Variants of an antibody Fv against a bacterial STAS-like domain

The starting design is a 225-residue antibody Fv modelled against a bacterial STAS-like domain-containing protein, where it sits on a patch of loops flanked by helical residues. All structures and binding outcomes here are computational estimates, and none has been measured.

Target sequence: MTQSRVSVAKDFSKYPAGRFIADGPASGEEFRERFLLPALRNNNSLIIELDGTRGYGSSFLEEAFGGAVREGFGPDFVRESIELVTDDESLKEEIYDYIDHGANPE

Starting design: VH: QITLKESGPTLVKPTQTLTLTCTVSGFSVAKHEMHWIRQPPGKALEWLGVIEVSGGAKYNAAFMSRLTITKDNSKNQVVLTMNNMDPVDTATYYCARLDLEDDPDDYWGQGTLVTVSS VL: DIQMTQSPSSLSASVGDRVTITCKASQDVDKYLAWYQQKPGKAPKLLIYDASSRYTGVPDRFSGSGYGTDFTFTISSLQPEDIATYFCQQDIKLSWTFGQGTKLEIK

This is the structural model for those sequences.
């Protein structure tokens, strides 16, 4: 099993924003397509460093992580394929909730 | 030794397009966000935009319709293009590597004064 | 856009004086407020980030405080080399915005 690492702030954007690529650069869809889906498709583990940004909008997080479930990956598989690294435990809980509800976002 | 240097024309006529190149040494523009910021004479700094590590650019809404920021990782350069210049665009233009978190970066170019007049 | 308003716009003080400059944001910027020094013809230099953290190499006489919308920058004992314009910047969201500046002179 290969493990890779991405820092959202250093490798993607300090200002992640928007749901879809059509909304502008650094959207949740873009993060999912560039980093998360490649790891899931290759059955690789991905460490995601979340600190160092100026925050995350709910649309960004839901599309990135809940959107991975909608791409056909089971919630348990997505959870087990990623490791979220942040000092913000509520952010982890929010992301896991989006994964768990990805098939039926609310 | 980290250096940033802005280059391009210092005099531009109204309606012309400005192109400024920031040439960087001591680090890779592929690994860092790069900003363009300007300062009209005697006035506050104005943030123009950023090109992020991914290559995506974000812009100040006031300039968005006439502003393009690109980079060339192989040349270690960041390029500002600003269309339809007007005398109010007369300013010193800076490129900068700025990261304002736990271990901040504070690297500015020396700036280049661009005068827009007929 | 978040407006950054500084007070005062200019200030004259003597060597050894305590100098205080304030910055008010039109919206909550949390701790994400920086202070810069700029001398004529030069690029700005970062002094304070995250409201109160001194950047590397910045003398102890420079300090910052505040949270949310109201911020204070202090020079505890003014030195002759501190003649400059000082300004704040929020970095909580793009577009970044800067204060109008406070011009500091030695009398």
């Amino acid at each position: 099993m290969t493990q890779s690492r991405v820092s959202v702030a250093k490798d993607f954007s300090k200002y992640p924003a928007g749901r879809f690529i059509a909304d502008g650069p650094a959207s949740g869809e873009e993060f999912r397509e560039r980093f998360l889906l490649p790891a899931l498709r290759n059955n690789n583990s991905l460490i995601i460093e979340l600190d160092g940004t100026r925050g995350y909008g709910s649309s960004f997080l839901e599309e990135a992580f809940g959107g991975a479930v909608r791409e056909g990956f089971g919630p348990d598989f997505v959870r087990e394929s990623i490791e979220l690294v942040t000092d913000d435990e509520s952010l982890k809980e929010e992301i896991y909730d989006y994964i768990d509800h990805g098939a039926n976002p609310e | 030794q980290i250096t940033l240097k802005e280059s391009g024309p210092t005099l531009v006529k109204p309606t012309q397009t400005l192109t400024l190149t920031c040439t960087v040494s001591g680090f890779s523009v592929a690994k860092h966000e790069m900003h363009w910021i300007r300062q009209p004479p005697g006035k506050a700094l104005e943030w123009l935009g950023v090109i992020e590590v991914s290559g995506g650019a974000k812009y100040n809404a006031a300039f968005m319709s006439r502003l393009t920021i690109t980079k060339d990782n192989s040349k270690n350069q960041v390029v500002l293009t600003m269309n339809n210049m007007d005398p109010v665009d007369t300013a010193t233009y800076y490129c900068a590597r700025l990261d304002l978190e736990d271990d901040p970066d504070d690297y500015w170019g020396q700036g280049t004064l661009v005068t827009v007049s007929s | 856009d978040i407006q950054m308003t500084q007070s005062p716009s200019s200030l004259s003080a003597s060597v050894g004086d305590r100098v205080t400059i304030t910055c008010k944001a039109s919206q909550d910027v949390d701790k994400y407020l920086a202070w810069y020094q700029q001398k004529p013809g030069k690029a700005p230099k970062l002094l304070i980030y995250d409201a109160s953290s001194r950047y590397t190499g910045v003398p102890d006489r420079f300090s910052g405080s505040g949270y949310g919308t109201d911020f204070t920058f202090t020079i505890s004992s003014l030195q002759p080399e501190d003649i400059a314009t000082y300004f704040c910047q929020q970095d909580i969201k793009l577009s970044w915005t800067f204060g109008q500046g406070t011009k500091l002179e030695i009398k």

Binder residues carry H: for the heavy chain or L: for the light chain, and residues without a prefix belong to the target. Numbering runs sequentially along each chain and follows no antibody scheme.

On the heavy side, H:Glu33 hydrogen-bonds to the backbone of Lys14, and H:Asp99 forms a salt bridge with the same lysine. In CDR-H2, H:Glu52 meets Ser13, H:Val53 rests on Asp11, and H:Lys58 reaches Tyr15 and Pro25. The backbone of H:Leu100 hydrogen-bonds to Arg54. The light chain gathers around two target loop residues, with L:Leu94 and L:Trp96 at Tyr15, L:Tyr32 at Arg54, and L:Asp91 at both. Each step is made on the best design so far, called the baseline, and compared with it.

Step 1 pairs H:Glu52Tyr with H:Gly56Arg in CDR-H2. The glutamate lies against Ser13 and hydrogen-bonds to it, while the glycine only grazes Pro25. The variant underperforms in silico and is dropped. It has no reliable pose, so its contacts cannot be read. Two larger side chains may crowd this loop, but their effects cannot be separated.

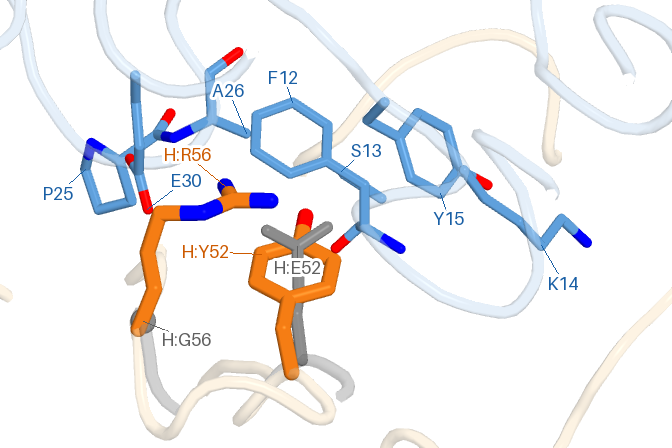
H:Glu52Tyr and H:Gly56Arg overlaid on the baseline pose near Ser13 and Pro25, with old side chains gray, new ones orange and target residues blue. In every panel, a dashed line is a polar contact in that particular model; a bond that most other predictions lack is treated as absent in the text.

Step 2 combines H:Glu52Leu, at the Ser13 contact, with L:Tyr32Trp in CDR-L1, where the tyrosine leans on Arg54. This pair also underperforms the starting design. The model cannot place it with confidence. Losing the hydrogen bond to the serine could be responsible, as could fitting a larger ring beside the arginine.

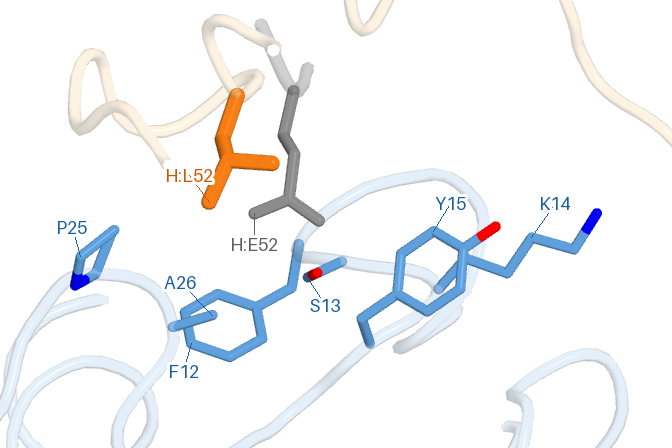
H:Glu52Leu with target Phe12, Ser13, Lys14 and Tyr15.

Step 3 makes H:Ser54Thr in CDR-H2, where the serine has only faint contact with Phe12, Glu30 and Arg34. In silico it outperforms the start by a wide margin and becomes the baseline. The threonine packs against Phe12 and Arg34, and its backbone hydrogen-bonds to Arg34. Elsewhere, H:Glu101 gains contact with target Gly52. Threonine keeps the hydroxyl and adds a methyl group, which probably fills a small gap against these helical residues and may steady the loop.

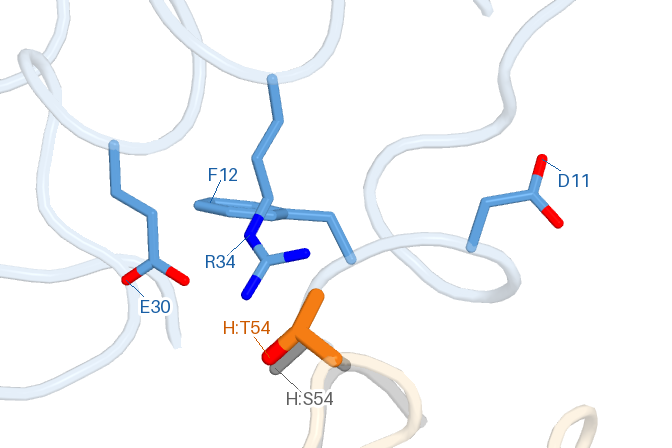
H:Ser54Thr with target Asp11, Phe12, Glu30 and Arg34.

Step 4 introduces H:Lys58Pro. This CDR-H2 lysine hydrogen-bonds to the backbone of Tyr15 and lies along Pro25. The mutation underperforms the baseline heavily, and no dependable complex emerges. Proline has neither the reach nor the hydrogen-bond donor of lysine, and its ring may also distort the local backbone.

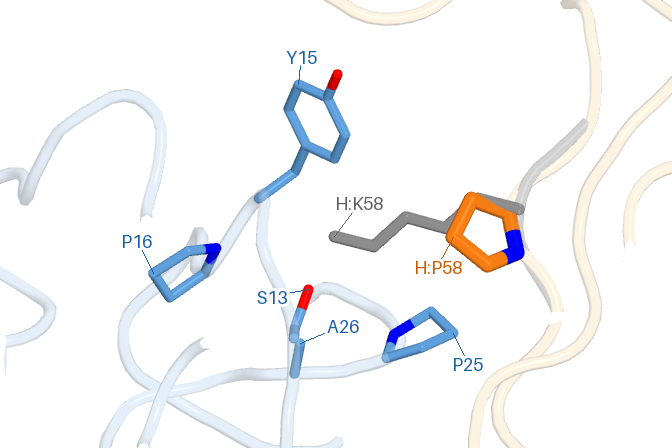
H:Lys58Pro overlaid on the baseline pose near Tyr15, Pro16 and Pro25.

Step 5 changes the neighbouring residue with H:Ala57Phe. The alanine just brushes Pro25. Here the variant underperforms by a large margin, and its placement is uncertain. So slight an original contact does not explain the loss, though the loop may lack room for an aromatic ring.

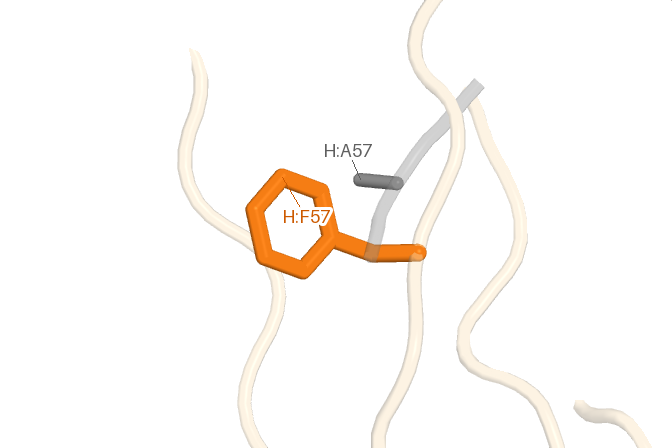
H:Ala57Phe, with no target residue close enough to be drawn.

Step 6 tests L:Asp91Trp in CDR-L3. The aspartate makes backbone hydrogen bonds to Tyr15 and Arg54, and its carboxylate forms a salt bridge with Arg54. Tryptophan strongly underperforms in silico and yields no trustworthy pose. The likely problem is that it removes the arginine's charge partner while pushing a bulky ring into a polar junction.

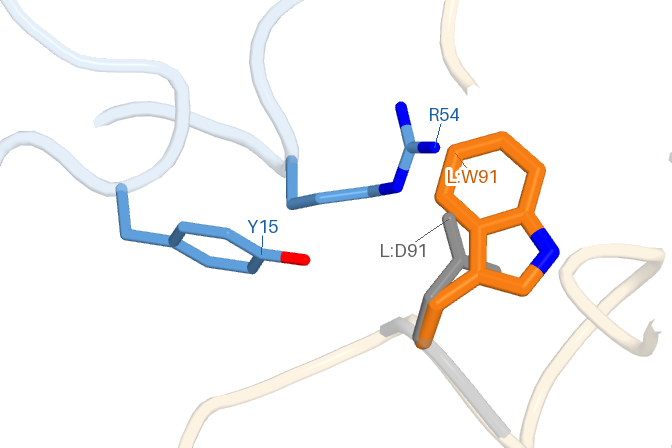
L:Asp91Trp overlaid on the baseline pose beside Tyr15 and Arg54.

Step 7 is L:Tyr32Phe, which removes the hydroxyl from the ring resting on Arg54. The result is a large underperformance, with the complex left unresolved. The baseline shows packing here but no hydrogen bond to the target, so the contacts do not account for the size of the effect. The hydroxyl may support the ring's position or suit the polar surroundings.

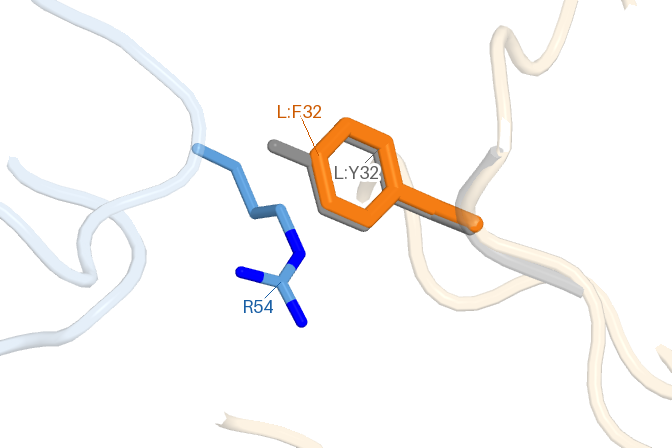
L:Tyr32Phe overlaid on the baseline pose beside Arg54.

Step 8 joins H:Glu52Ser to H:Asp99Tyr, replacing the hydrogen-bond partner of Ser13 and the CDR-H3 salt-bridge partner of Lys14. Together they underperform the baseline. H:Ser52 only skims Phe12, while H:Tyr99 packs against Ala9, Lys10 and Lys14. H:Thr54 gains a hydrogen bond to Glu30 but loses its packing on Phe12, and L:Asp91 picks up a salt bridge with Lys14. The new contacts apparently do not repay the lost ones, although neither mutation can be blamed alone.

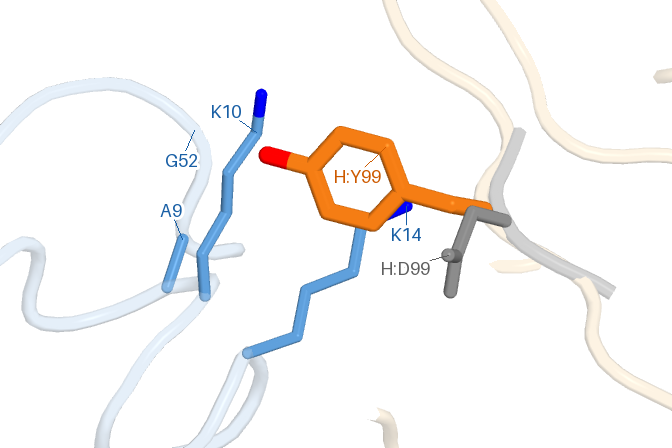
H:Asp99Tyr with target Ala9, Lys10, Lys14 and Gly52.

Step 9 makes H:Glu52Leu and H:Lys58Met. The original residues hydrogen-bond to Ser13 and the Tyr15 backbone, and pack against Ser13 and Pro25, respectively. The double mutant underperforms in silico. Leucine still rests on Ser13 and methionine on Pro25, but the hydrogen bonds are gone. Since the packing survives, this suggests that the target loop favors polar partners as well as a matching shape.

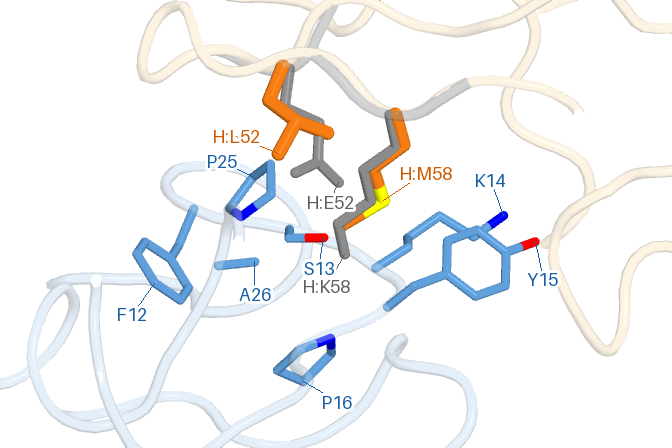
H:Glu52Leu and H:Lys58Met with target Ser13, Tyr15 and Pro25.

Step 10 tries L:Leu94Trp in CDR-L3, where the leucine sits against Tyr15. It underperforms severely, and the model settles on no convincing arrangement. The space beside the target tyrosine may be too tight for a rigid indole.

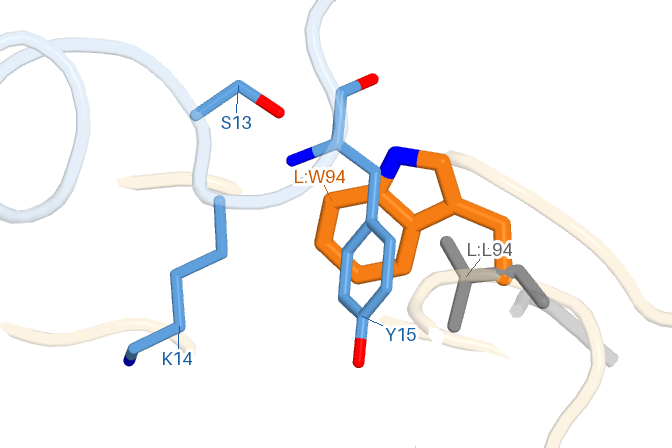
L:Leu94Trp overlaid on the baseline pose near Ser13, Lys14 and Tyr15.

Step 11 shortens a CDR-H3 side chain with H:Glu101Asp. The glutamate forms a salt bridge with Lys10 and packs against Lys14 and target Gly52. The variant outperforms the baseline in silico, so the mutation is carried forward alongside H:Ser54Thr. The aspartate makes only glancing contact with Lys14 and Arg54, which does not explain the gain. One possibility is that a shorter acid keeps negative charge near these basic residues with less crowding.

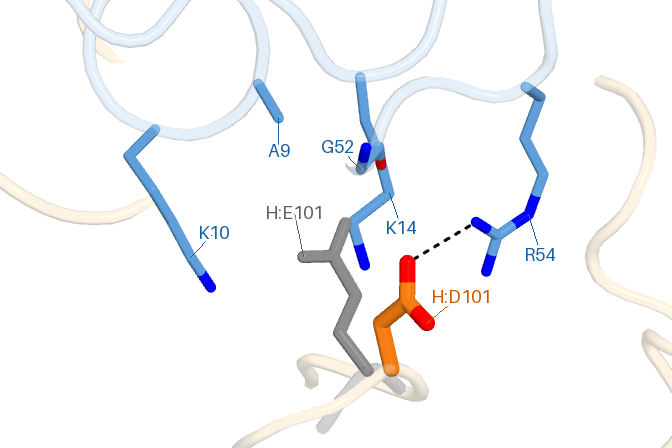
H:Glu101Asp with target Lys10, Lys14, Gly52 and Arg54.

Step 12 applies L:Asp91Trp to this updated baseline, in which the aspartate still hydrogen-bonds to Tyr15 and Arg54 and pairs with the arginine's charge. Once more it underperforms by a wide margin and cannot be placed reliably. The change in CDR-H3 does not appear to make a large neutral residue any more acceptable here.

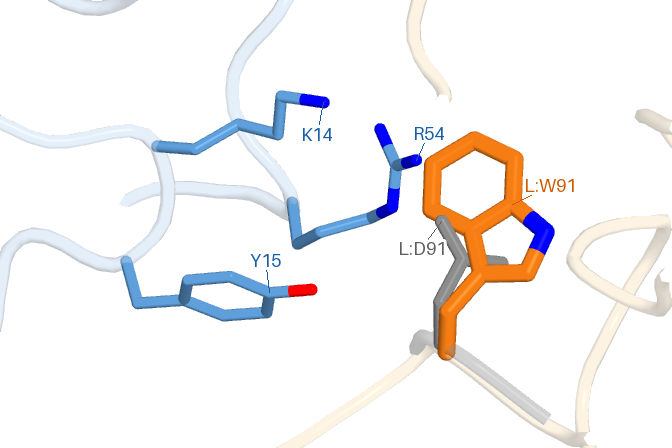
L:Asp91Trp overlaid on the baseline pose near Lys14, Tyr15 and Arg54.

Step 13 combines L:Asp91Glu with L:Ile92Leu. The aspartate holds the polar contacts just described, and the adjacent isoleucine lightly touches Tyr15 and Arg54. In silico the pair greatly underperforms, with no credible pose to inspect. Glutamate preserves the charge, so the length of the acid may matter, but this step does not isolate it from the leucine.

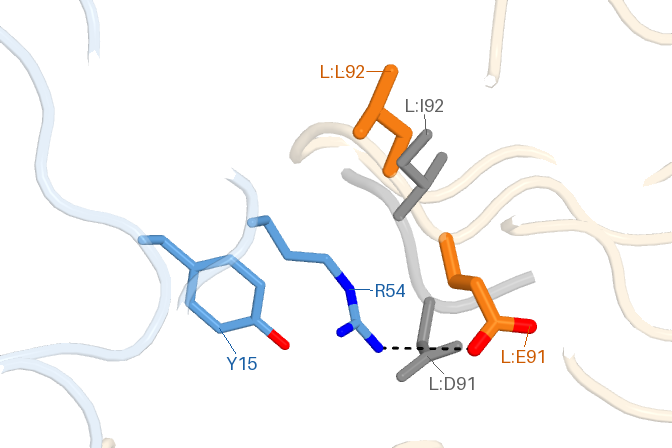
L:Asp91Glu and L:Ile92Leu with target Tyr15 and Arg54.

Step 14 makes H:Ala57Tyr at the alanine that grazes Pro25. This variant underperforms sharply, and its position on the target is unclear. Tyrosine and phenylalanine fare alike, which points to ring bulk as the likely difficulty, with or without a hydroxyl.

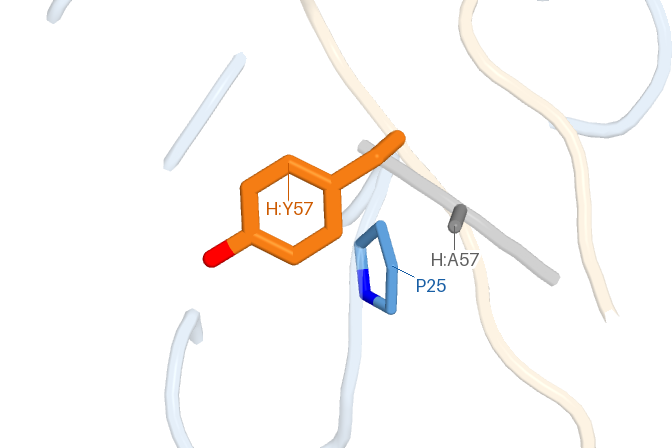
H:Ala57Tyr with target Pro25.

Step 15 introduces L:Leu94Ile, swapping the leucine against Tyr15 for its isomer. The variant is about level with the baseline in silico and is not carried forward. Isoleucine keeps the contact with Tyr15. Elsewhere, H:Glu33 gains a salt bridge with Lys14, while H:Asp99 loses one that it makes with Lys10 in the baseline. Set beside the tryptophan result, this suggests that size matters more than branching at this position.

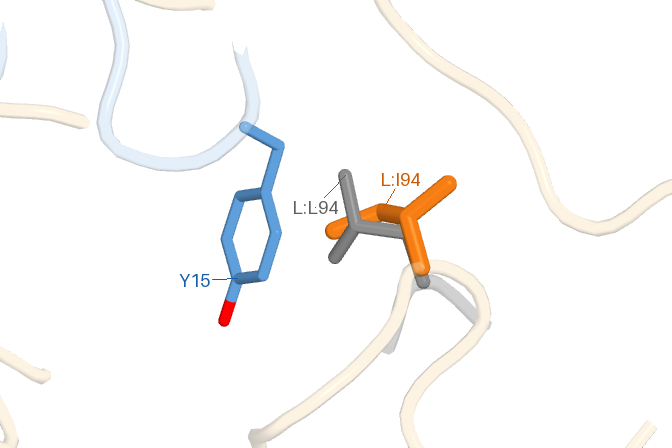
L:Leu94Ile with target Tyr15.

Step 16 pairs H:Glu52Leu with L:Ile92Leu, replacing the glutamate bonded to Ser13 and the isoleucine at the fringe of Tyr15 and Arg54. The combination underperforms. H:Leu52 makes only loose contact with Phe12, Ser13, Pro25 and Ala26, while L:Leu92 packs against Arg54. The missing hydrogen bond to Ser13 is a plausible cause, since every variant lacking H:Glu52 so far underperforms, though each also carries a second mutation.

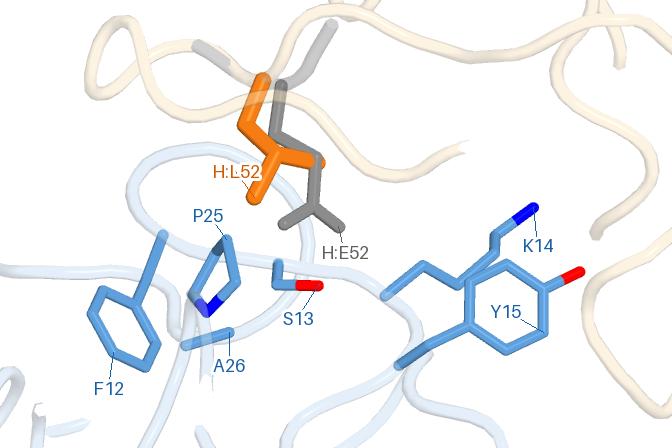
H:Glu52Leu with target Phe12, Ser13, Pro25 and Ala26.

Step 17 pairs H:Pro104Ala with L:Ile92Leu. The CDR-H3 proline has no consistent contact with the target, and the isoleucine only skims Tyr15 and Arg54. This variant outperforms in silico, and both mutations enter the baseline. L:Leu92 again packs against Arg54, while H:Ala104 has no lasting target contact either. H:Asp99 loses its salt bridges with Lys10 and Lys14. Leucine may fit better along the arginine, and alanine may let CDR-H3 relax, but neither is tested alone and the gain belongs to the pair.

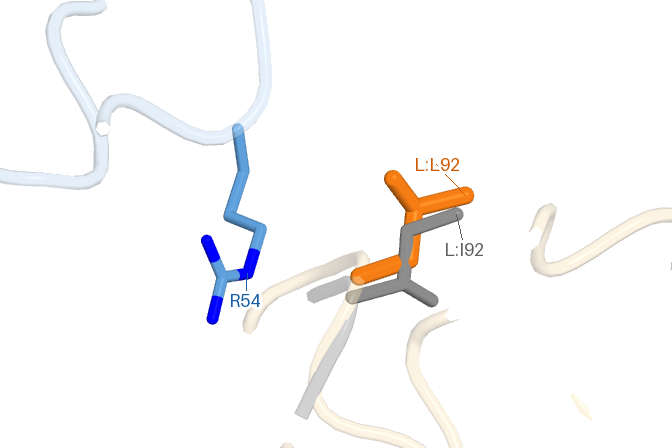
L:Ile92Leu with target Arg54.

Step 18 makes H:Thr54Glu and H:Leu100Ile. The threonine lies against Phe12 and Arg34 with a backbone hydrogen bond to the latter, and the leucine's backbone bonds to Arg54. The pair underperforms the baseline by a large margin, leaving no dependable model of the complex. Glutamate may be too long and polar for the spot beside Phe12, even with an arginine nearby. Alternatively, the branch close to the backbone in isoleucine may disturb CDR-H3.

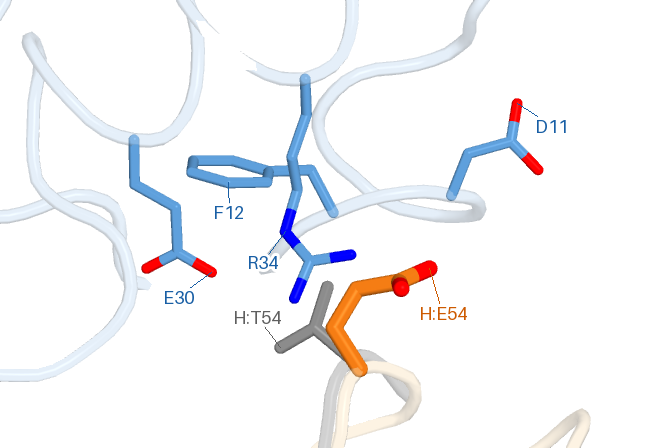
H:Thr54Glu overlaid on the baseline pose near Phe12, Glu30 and Arg34.

The best design overall is the one from step 17, carrying H:Ser54Thr, H:Glu101Asp, H:Pro104Ala and L:Ile92Leu. It far outperforms the start in silico, and its interface is predicted with confidence. In this model, the salt bridge to Lys14 comes from H:Asp101.

Final design: VH: QITLKESGPTLVKPTQTLTLTCTVSGFSVAKHEMHWIRQPPGKALEWLGVIEVTGGAKYNAAFMSRLTITKDNSKNQVVLTMNNMDPVDTATYYCARLDLDDDADDYWGQGTLVTVSS VL: DIQMTQSPSSLSASVGDRVTITCKASQDVDKYLAWYQQKPGKAPKLLIYDASSRYTGVPDRFSGSGYGTDFTFTISSLQPEDIATYFCQQDLKLSWTFGQGTKLEIK

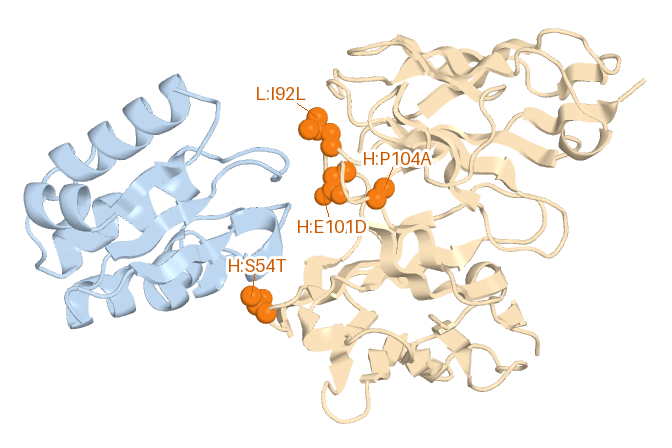
The whole final complex, with the target pale blue, the binder pale orange and the side chains that differ from the start as orange spheres.

The predictions favor a binder that surrounds target Tyr15 and Arg54 with closely sized side chains. Around Arg54, that means a short acid at L:Asp91, a ring with its hydroxyl at L:Tyr32, the backbone hydrogen bond from H:Leu100 and possibly the added packing of L:Leu92. Tyr15 takes a hydrogen bond from L:Trp96 and a medium aliphatic residue, leucine or isoleucine, at L:94.

On the heavy chain, the clearest gain in predicted binding comes from a small, branched threonine at H:54 against Phe12 and Arg34, next to H:Val53 on Asp11 and Phe12. The models also prefer the hydrogen-bonding side chains of H:Glu52 and H:Lys58 facing Ser13 and the Tyr15 backbone. They keep acidic residues near Lys14, with aspartate favored over glutamate at H:101, although the salt-bridge partner can vary.

The predictions argue against aromatic bulk at H:57, tryptophan at L:91 or L:94, proline at H:58, phenylalanine at L:32, and trading the CDR-H2 hydrogen bonds for hydrophobic contact alone. They favor small adjustments of length and branching over large additions, but even a conservative mutation near Arg54 needs its own check.